Mutations in a nanobody designed against the nucleotidyltransferase domain protein PXO1-24

The nanobody covered a surface of the nucleotidyltransferase domain protein (PXO1-24) made up of its N-terminal helix, a strand near the C-terminus and the loop following that strand. The structures and binding outcomes described here were all predicted by computer, not measured.

Target sequence: MDLQIRSELDMISKTIADTVSVNTIYLFGSYAYGQPHRDSDFDLYVIIPDDSMRPLEAMQTIGHALYHVKKRPADILVGTQSNFEQRKTLPTIERTIFRNGVILYGDQQPVQAMA

Starting nanobody (VHH): EVQLVESGGRLVRTGGSLRLSCAASGRDVIIGVMGWFRQAPGKEREVVAAINLFAGSTWHADFVKGRFTISRDNAKNTVYLQMNSLKPEDTAVYYCAADTTSRLTEDEAYWGQGTQVTVSS

Predicted starting complex, target first:
């Protein structure tokens, strides 16, 4: 794993979690399941608690906080926990992220949630 | 594209301790989860423990809880399995595994070569 990429992701994840209430942060797109170049943009999906903020407000707040921290473009999507739970079972970007994304922040168990 | 090198397996007595190490390498590949499987002769391979390399969350199988602890050193891209209170039933080949997603799965994981752990009476 590239230590510079690791450092950038750790700093971005910490900044997001310090800025808004966060349940989970996923990395998706080329760095998670594509063919990234070293300078490729980061794609992040931030799951917030249902009762915290409106997703658009969270996205704007996160974007402002990241402006001074990130070294490359980062595309931020935000969804509430209940919306993510519903959409991850449907043919949506959330399902692809749930199946193939990398958890950067959160309490999800690192093994299959079977029996 | 991902290389895993295990070390630390050896013969120990019942009640003894052992630490396994697994170092990961690979260019332009993000590894989300690492962990350990084991396979005893004539048995199916089973997951022992896993850790999310970013979030730090861990999981341990019930048959090793309280005895084994998975940990990581992200600066070295290395995970460890501390094995305490070893029993003869822990005798197996231990395999390091890595997954580029956030869930360690047997079918989609990258595998190390295995390291033999033998626990004698």
């Amino acid at each position: 794993m590239d230590l510079q990429i690791r450092s950038e992701l750790d700093m971005i994840s910490k900044t997001i979690a310090d800025t808004v209430s966060v349940n989970t942060i996923y990395l998706f797109g080329s760095y998670a399941y594509g063919q990234p170049h070293r300078d490729s943009d980061f794609d992040l999906y931030v799951i917030i608690p249902d009762d915290s903020m409106r997703p658009l407000e969270a996205m704007q707040t996160i974007g402002h906080a990241l402006y001074h921290v990130k070294k490359r473009p980062a595309d931020i999507l935000v969804g509430t926990q209940s919306n993510f739970e519903q959409r991850k079972t449907l043919p949506t970007i959330e399902r692809t992220i749930f199946r193939n994304g990398v958890i950067l922040y959160g309490d999800q168990q690192p093994v299959q949630a079977m029996a | 594209e991902v290389q895993l090198v295990e070390s630390g397996g050896r013969l120990v007595r019942t009640g003894g301790s052992l630490r396994l190490s697994c170092a990961a390498s690979g260019r332009d590949v993000i590894i989300g989860v690492m962990g350990w499987f084991r396979q005893a002769p004539g048995k199916e391979r089973e997951v022992v423990a896993a850790i999310n390399l970013f979030a730090g969350s861990t999981w341990h199988a019930d048959f090793v809880k309280g005895r084994f602890t998975i940990s990581r050193d992200n600066a070295k891209n290395t995970v460890y399995l501390q094995m305490n209170s070893l029993k003869p039933e822990d005798t197996a080949v231990y395999y390091c595994a890595a997954d580029t997603t956030s869930r360690l799965t047997e079918d989609e994981a990258y595998w190390g070569q295995g390291t033999q752990v033998t626990v004698s009476s």

Numbering is sequential along each chain and follows no antibody scheme. Every mutation was in the nanobody, and each candidate was built on the current lead, initially the starting design.

With Ala50→Ser, Asn52→Ser and Trp59→Leu in place, predicted binding was far weaker than for the starting design. In CDR2, Ala50 and Trp59 had rested against target Pro110, with Trp59 also reaching Val111, while Asn52 had hydrogen-bonded to the backbone of target Ile103. The candidate could not be placed reliably on the target, and no single mutation could be blamed.

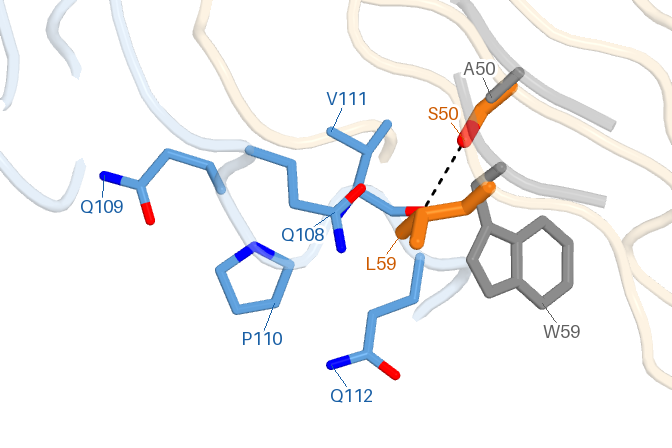
Trp59→Leu and Ala50→Ser beside target Gln108 to Gln112, with old side chains in gray, new ones in orange and target residues in blue. Throughout, dashed lines are the polar contacts of just the one model drawn; the text goes by what most predictions agree on, which may be fewer bonds.

With Phe54→Tyr, Ser102→Phe and Arg103→His installed, the nanobody was predicted to be a far inferior binder. Phe54 in CDR2 had nestled among target Met1, Arg6, Leu9, Val102 and Leu104, a largely hydrophobic patch. In CDR3, Ser102 had hydrogen-bonded to the target backbone at Gly101 and Ile103, and Arg103 at Phe98. No dependable structure emerged to show which change mattered.

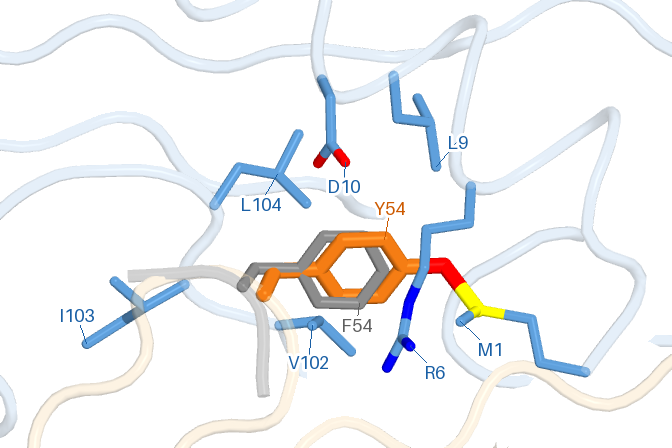
Phe54→Tyr among target Met1, Arg6, Leu9, Val102 and Leu104.

The Ala55→Ser mutant was expected to bind more avidly than the starting design, and it became the current lead. This CDR2 residue lay against target Tyr105 both before and after. Nearby, the nanobody's Ser57 moved its hydrogen bond from the backbone of target Gln108 to that of Gly106. The added hydroxyl formed no bond with the target itself, so it may have helped by adjusting how the loop sat.

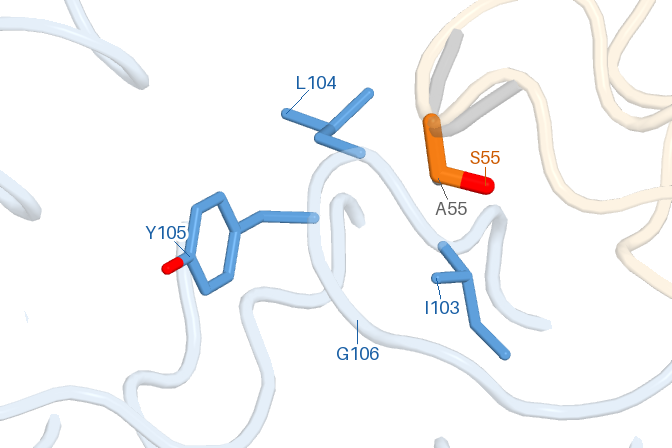
Ala55→Ser beside target Ile103, Leu104, Tyr105 and Gly106.

Val29→Phe was a large loss for predicted binding. Val29 in CDR1 had only grazed target Met1, and the phenylalanine found no stable partner. The nanobody shifted: its Ile30 left target Tyr31 and Val102 for Arg6, and its Val33 came off target Pro110. In this sequence context, the larger side chain apparently displaced useful packing.

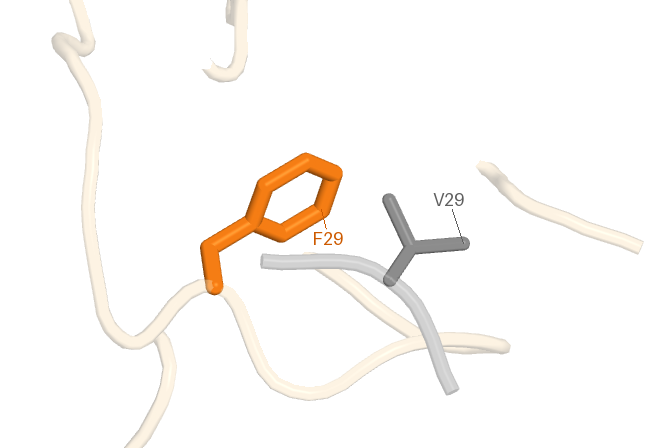
Val29→Phe, with the previous nanobody overlaid on the new pose and no target residue near enough to draw.

With Asp28→Gln, Thr100→Tyr and Leu104→Ile in place, modelled binding was far weaker than for the current lead. Position 28 stayed peripheral, Tyr100 reached target Tyr33, and the nanobody's Val29 gained a backbone hydrogen bond with target Asp2. However, Ile104 in CDR3 lacked the backbone hydrogen bond that leucine had made with target Pro110, a loss that may have outweighed the additions.

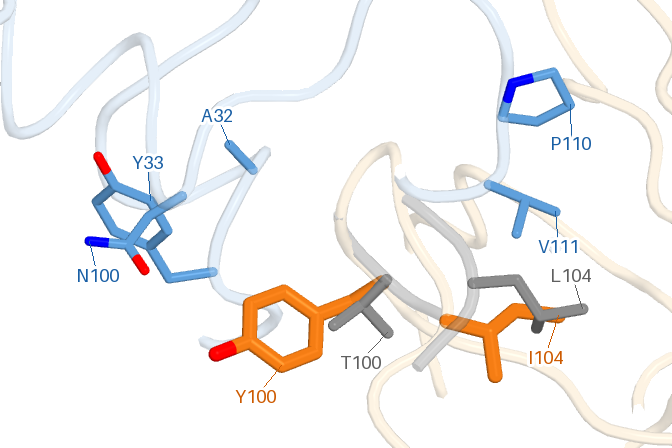
Thr100→Tyr and Leu104→Ile with target Ala32, Tyr33, Asn100, Pro110 and Val111.

With Ile30→Val, Val33→Thr and Leu104→Tyr installed, the candidate was computed to be a much poorer binder. In CDR1, Val30 gained a backbone hydrogen bond with target Tyr31, and Thr33 added contact with target Ala113 and Met114. But Tyr104 lost the bond to target Pro110, and the nanobody's Ser102 and Arg103 lost theirs to target Gly101 and Phe98, suggesting that CDR3 had loosened.

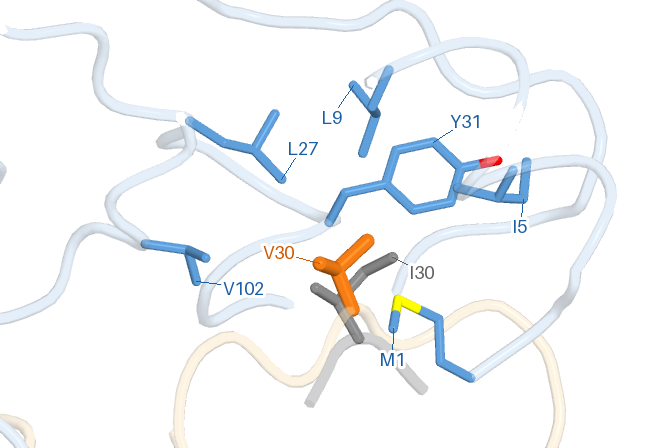
Ile30→Val with target Met1, Leu27, Tyr31 and Val102.

The mutant carrying Ala50→Leu, Ile51→Leu and Thr100→Phe was expected to bind far less avidly than the current lead. Leu50 reached target Gln108 as well as Pro110, while Leu51 and Phe100 made little or no contact. The nanobody moved, separating its Ile30 from target Val102 and its Phe54 from target Leu9. Extra bulk at position 50 was a possible cause, though it was not tested alone.

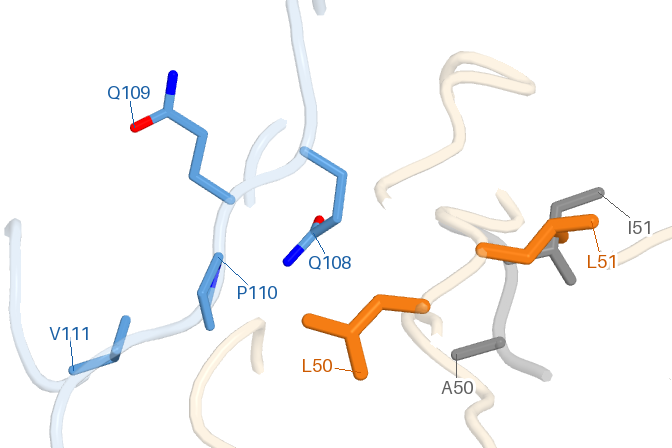
Ala50→Leu and Ile51→Leu beside target Gln108 to Val111.

Together, Ile30→Val, Ser102→Phe and Thr105→Ser were a heavy loss for predicted binding. Ile30 had leaned on target Tyr31 and Val102, Ser102 had sat against target Ile103, and Thr105 had only brushed target Gln112. As with the earlier candidate containing Ser102→Phe, no reliable complex was obtained, hinting that an aromatic ring did not fit so close to the target backbone.

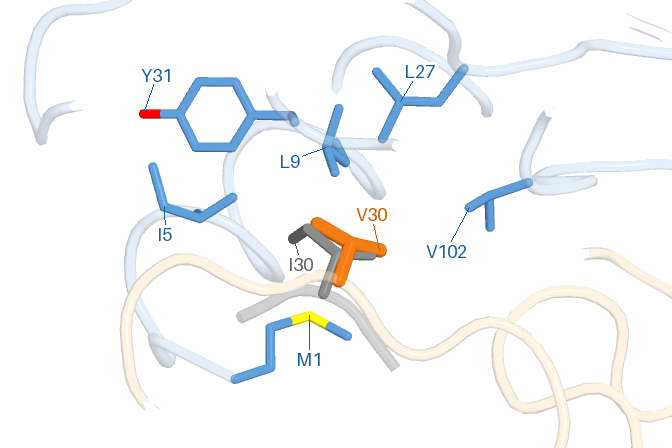
Ile30→Val near target Ile5, Leu9, Leu27, Tyr31 and Val102.

With Gly32→Tyr, Phe54→Val and Ser102→Asn in place, computed binding was much weaker than for the current lead. Tyr32 in CDR1 reached target Leu9, Leu27 and Val102, where glycine had made almost no contact. The smaller Val54 lost target Met1 and Val102, and Asn102 lacked the serine's hydrogen bonds. The nanobody also shifted, so the new packing seemed to come at the expense of the old.

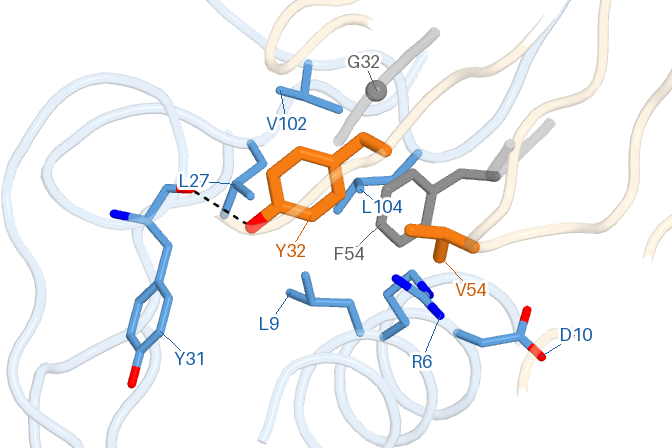
Phe54→Val and Gly32→Tyr with target Arg6, Leu9, Leu27, Tyr31, Val102 and Leu104.

With Phe54→Pro installed, the nanobody was predicted to be a far inferior binder. Of the target patch that phenylalanine had covered, proline touched only Leu104, and the nanobody's Ile30 and Ser102 also lost contacts. This single mutation suggested that the patch needed a large hydrophobic side chain, although proline's restricted backbone may also have distorted CDR2.

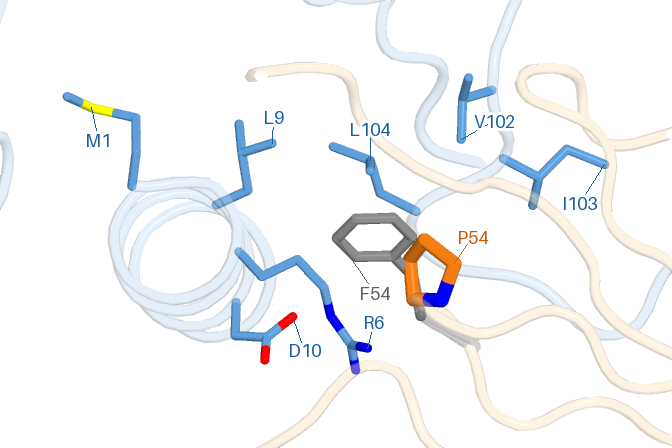
Phe54→Pro among target Met1, Arg6, Leu9, Val102 and Leu104.

The Ser55→Gly mutant was expected to bind far less avidly than the current lead, and its position on the target was uncertain. Both alanine and serine had rested against target Tyr105. Glycine has no side chain to do so and makes a loop more flexible, either of which might explain the result.

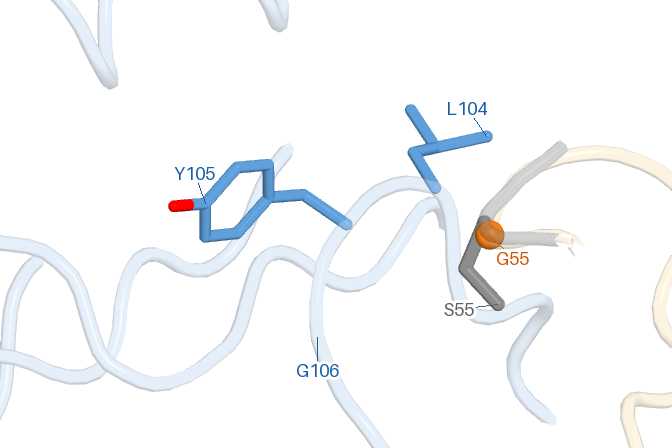
Ser55→Gly beside target Leu104, Tyr105 and Gly106.

The combination of Asp28→Arg, Val29→Phe and Leu53→Glu was a gain for predicted binding and became the current lead. Phe29 now settled against target Asp2, Tyr31, Pro36, His37 and Arg38, with a backbone hydrogen bond to Asp2. Glu53 in CDR2 kept its backbone bond to target Arg6 and added a salt bridge to that positive side chain, while Arg28 touched the target only lightly. Since Val29→Phe alone had been harmful, its fit apparently depended on one or both accompanying mutations.

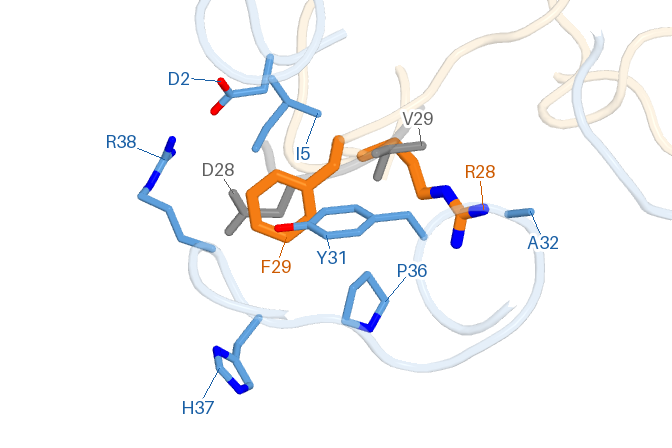
Val29→Phe and Asp28→Arg with target Asp2, Tyr31, Ala32, Pro36, His37 and Arg38.

With Leu104→Asp in place, modelled binding was far weaker than for the current lead. Aspartate lost the backbone hydrogen bond with target Pro110 and made no lasting contact, and the neighboring Arg103 lost its bond to target Phe98. Candidates with isoleucine or tyrosine here had also lost the Pro110 bond, so leucine's shape probably helped to position the CDR3 backbone.

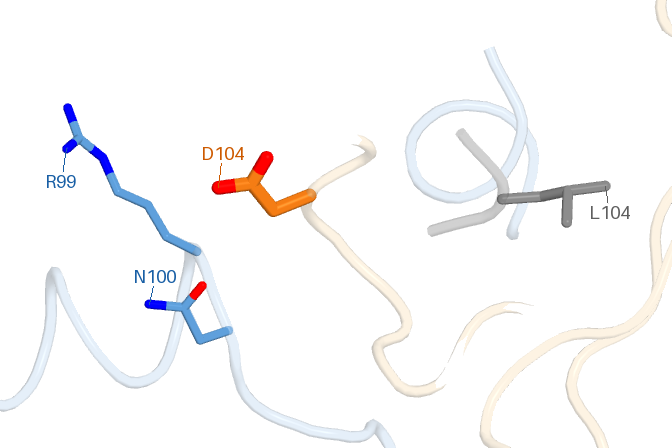
Leu104→Asp near target Arg99 and Asn100, with the previous nanobody overlaid on the new pose.

With Ser57→Asn, Thr101→Gly and Ser102→Pro installed, the candidate was predicted to be a superior binder and became the current lead. Asn57 hydrogen-bonded to the target backbone at Gln108 as well as Gly106, and the nanobody's Gly101 remained marginal. Pro102 gave up serine's hydrogen bond to target Ile103 but lay along target Arg99, Asn100, Gly101 and Ile103, while the adjacent Arg103 gained packing against target Pro110 and Val111. Flexible glycine beside rigid proline may have suited this bend of CDR3. The gain came despite loss of the salt bridge between Glu53 and target Arg6.

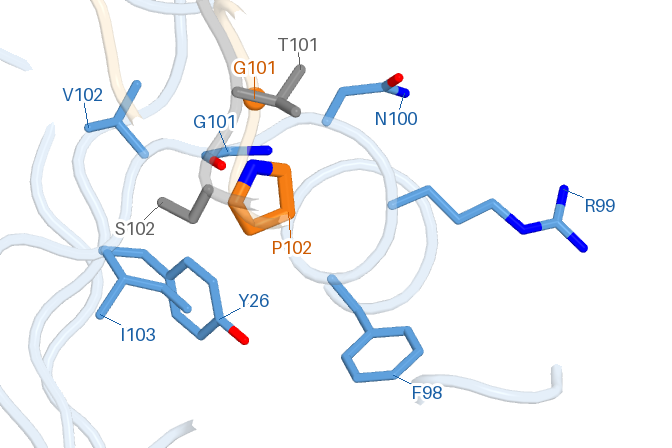
Ser102→Pro and Thr101→Gly with target Tyr26 and Phe98 to Ile103.

The Arg28→Met mutant was expected to bind less avidly than the current lead. In that lead, Arg28 had come to hydrogen-bond to the backbone of target Ala32. Methionine, whose side chain cannot donate such a bond, merely skimmed target Met1, and the neighboring Phe29 lost contact with target Ile5 and His37.

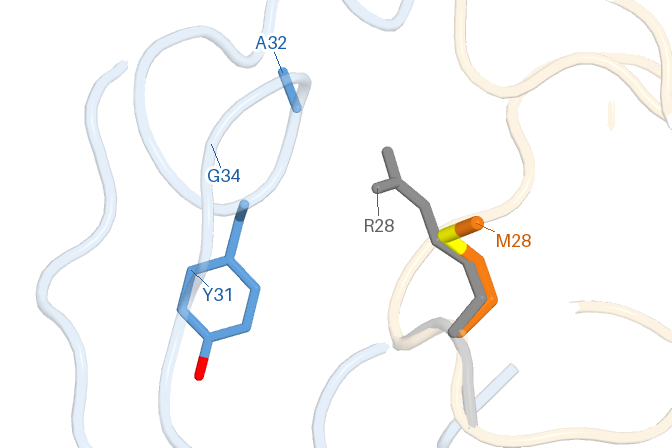
Arg28→Met beside target Tyr31, Ala32 and Gly34.

Arg28→Ser was a loss for computed binding. The short serine also lacked the bond to target Ala32, and the nanobody's Phe29 parted from target Asp2 and Ile5. Taken with the methionine result, this suggested that arginine's combination of reach and hydrogen bonding helped keep Phe29 seated.

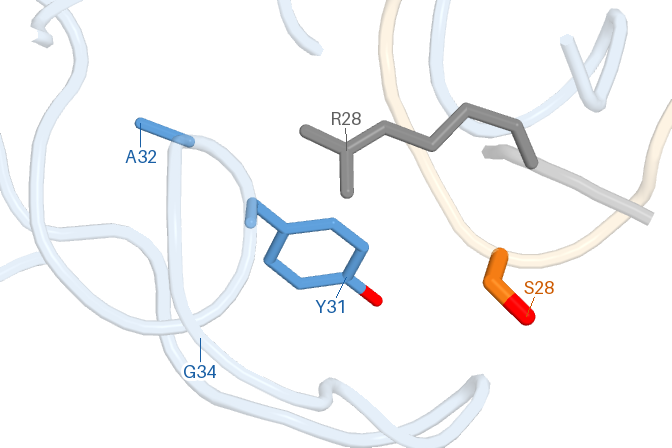
Arg28→Ser beside target Tyr31, Ala32 and Gly34.

With Asn57→Ser in place, predicted binding was about the same as for the current lead, which was kept. Serine retained the hydrogen bond to target Gly106 but lost the contacts with Asp107 and Gln108. This reversion implied that those contacts added little, and that the earlier gain came mainly from Thr101→Gly, Ser102→Pro or both.

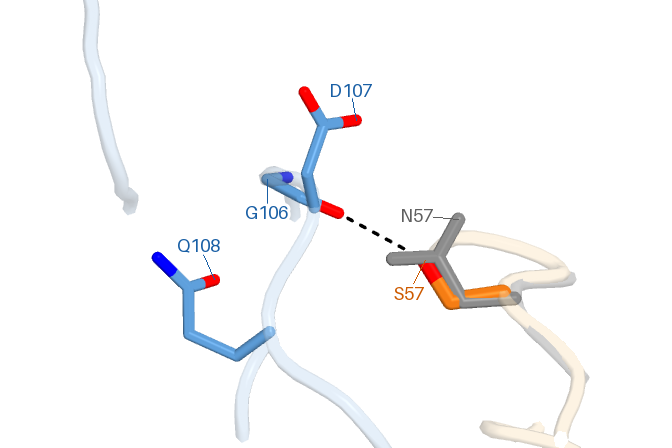
Asn57→Ser beside target Gly106, Asp107 and Gln108.

The best design overall carried Asp28→Arg, Val29→Phe, Leu53→Glu, Ala55→Ser, Ser57→Asn, Thr101→Gly and Ser102→Pro. It was predicted to bind far better than the starting design, and its interface was modelled with confidence.

Final nanobody: EVQLVESGGRLVRTGGSLRLSCAASGRRFIIGVMGWFRQAPGKEREVVAAINEFSGNTWHADFVKGRFTISRDNAKNTVYLQMNSLKPEDTAVYYCAADTGPRLTEDEAYWGQGTQVTVSS

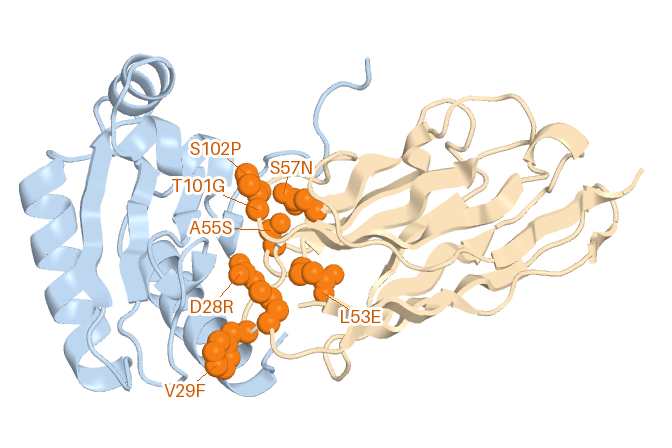
The whole final complex, with the target in pale blue, the nanobody in pale orange and side chains that differ from the start as orange spheres.

For this target, the predictions favored hydrophobic packing combined with hydrogen bonds to exposed backbone. In CDR1, that meant a long hydrogen-bond donor, Arg28, beside an aromatic Phe29, with aliphatic Ile30 against target Tyr31 and Val102. In CDR2, it meant phenylalanine at 54 for the patch around target Leu9 and Leu104, a small side chain at 55, preferably serine, and either serine or asparagine at 57. The best design also kept Asn52 bonded to target Ile103, and Val33, Ala50 and Trp59 around target Pro110, though none was tested alone. In CDR3, the predictions favored glycine and proline at 101 and 102, followed by Arg103 and Leu104 holding the target backbone at Phe98 and Pro110. They disfavored proline at 54, glycine at 55, aspartate at 104, methionine or serine at 28, and Phe29 introduced by itself. Less certainly, because other mutations came with them, they also argued against bulky residues at 32, 50, 100 and 102.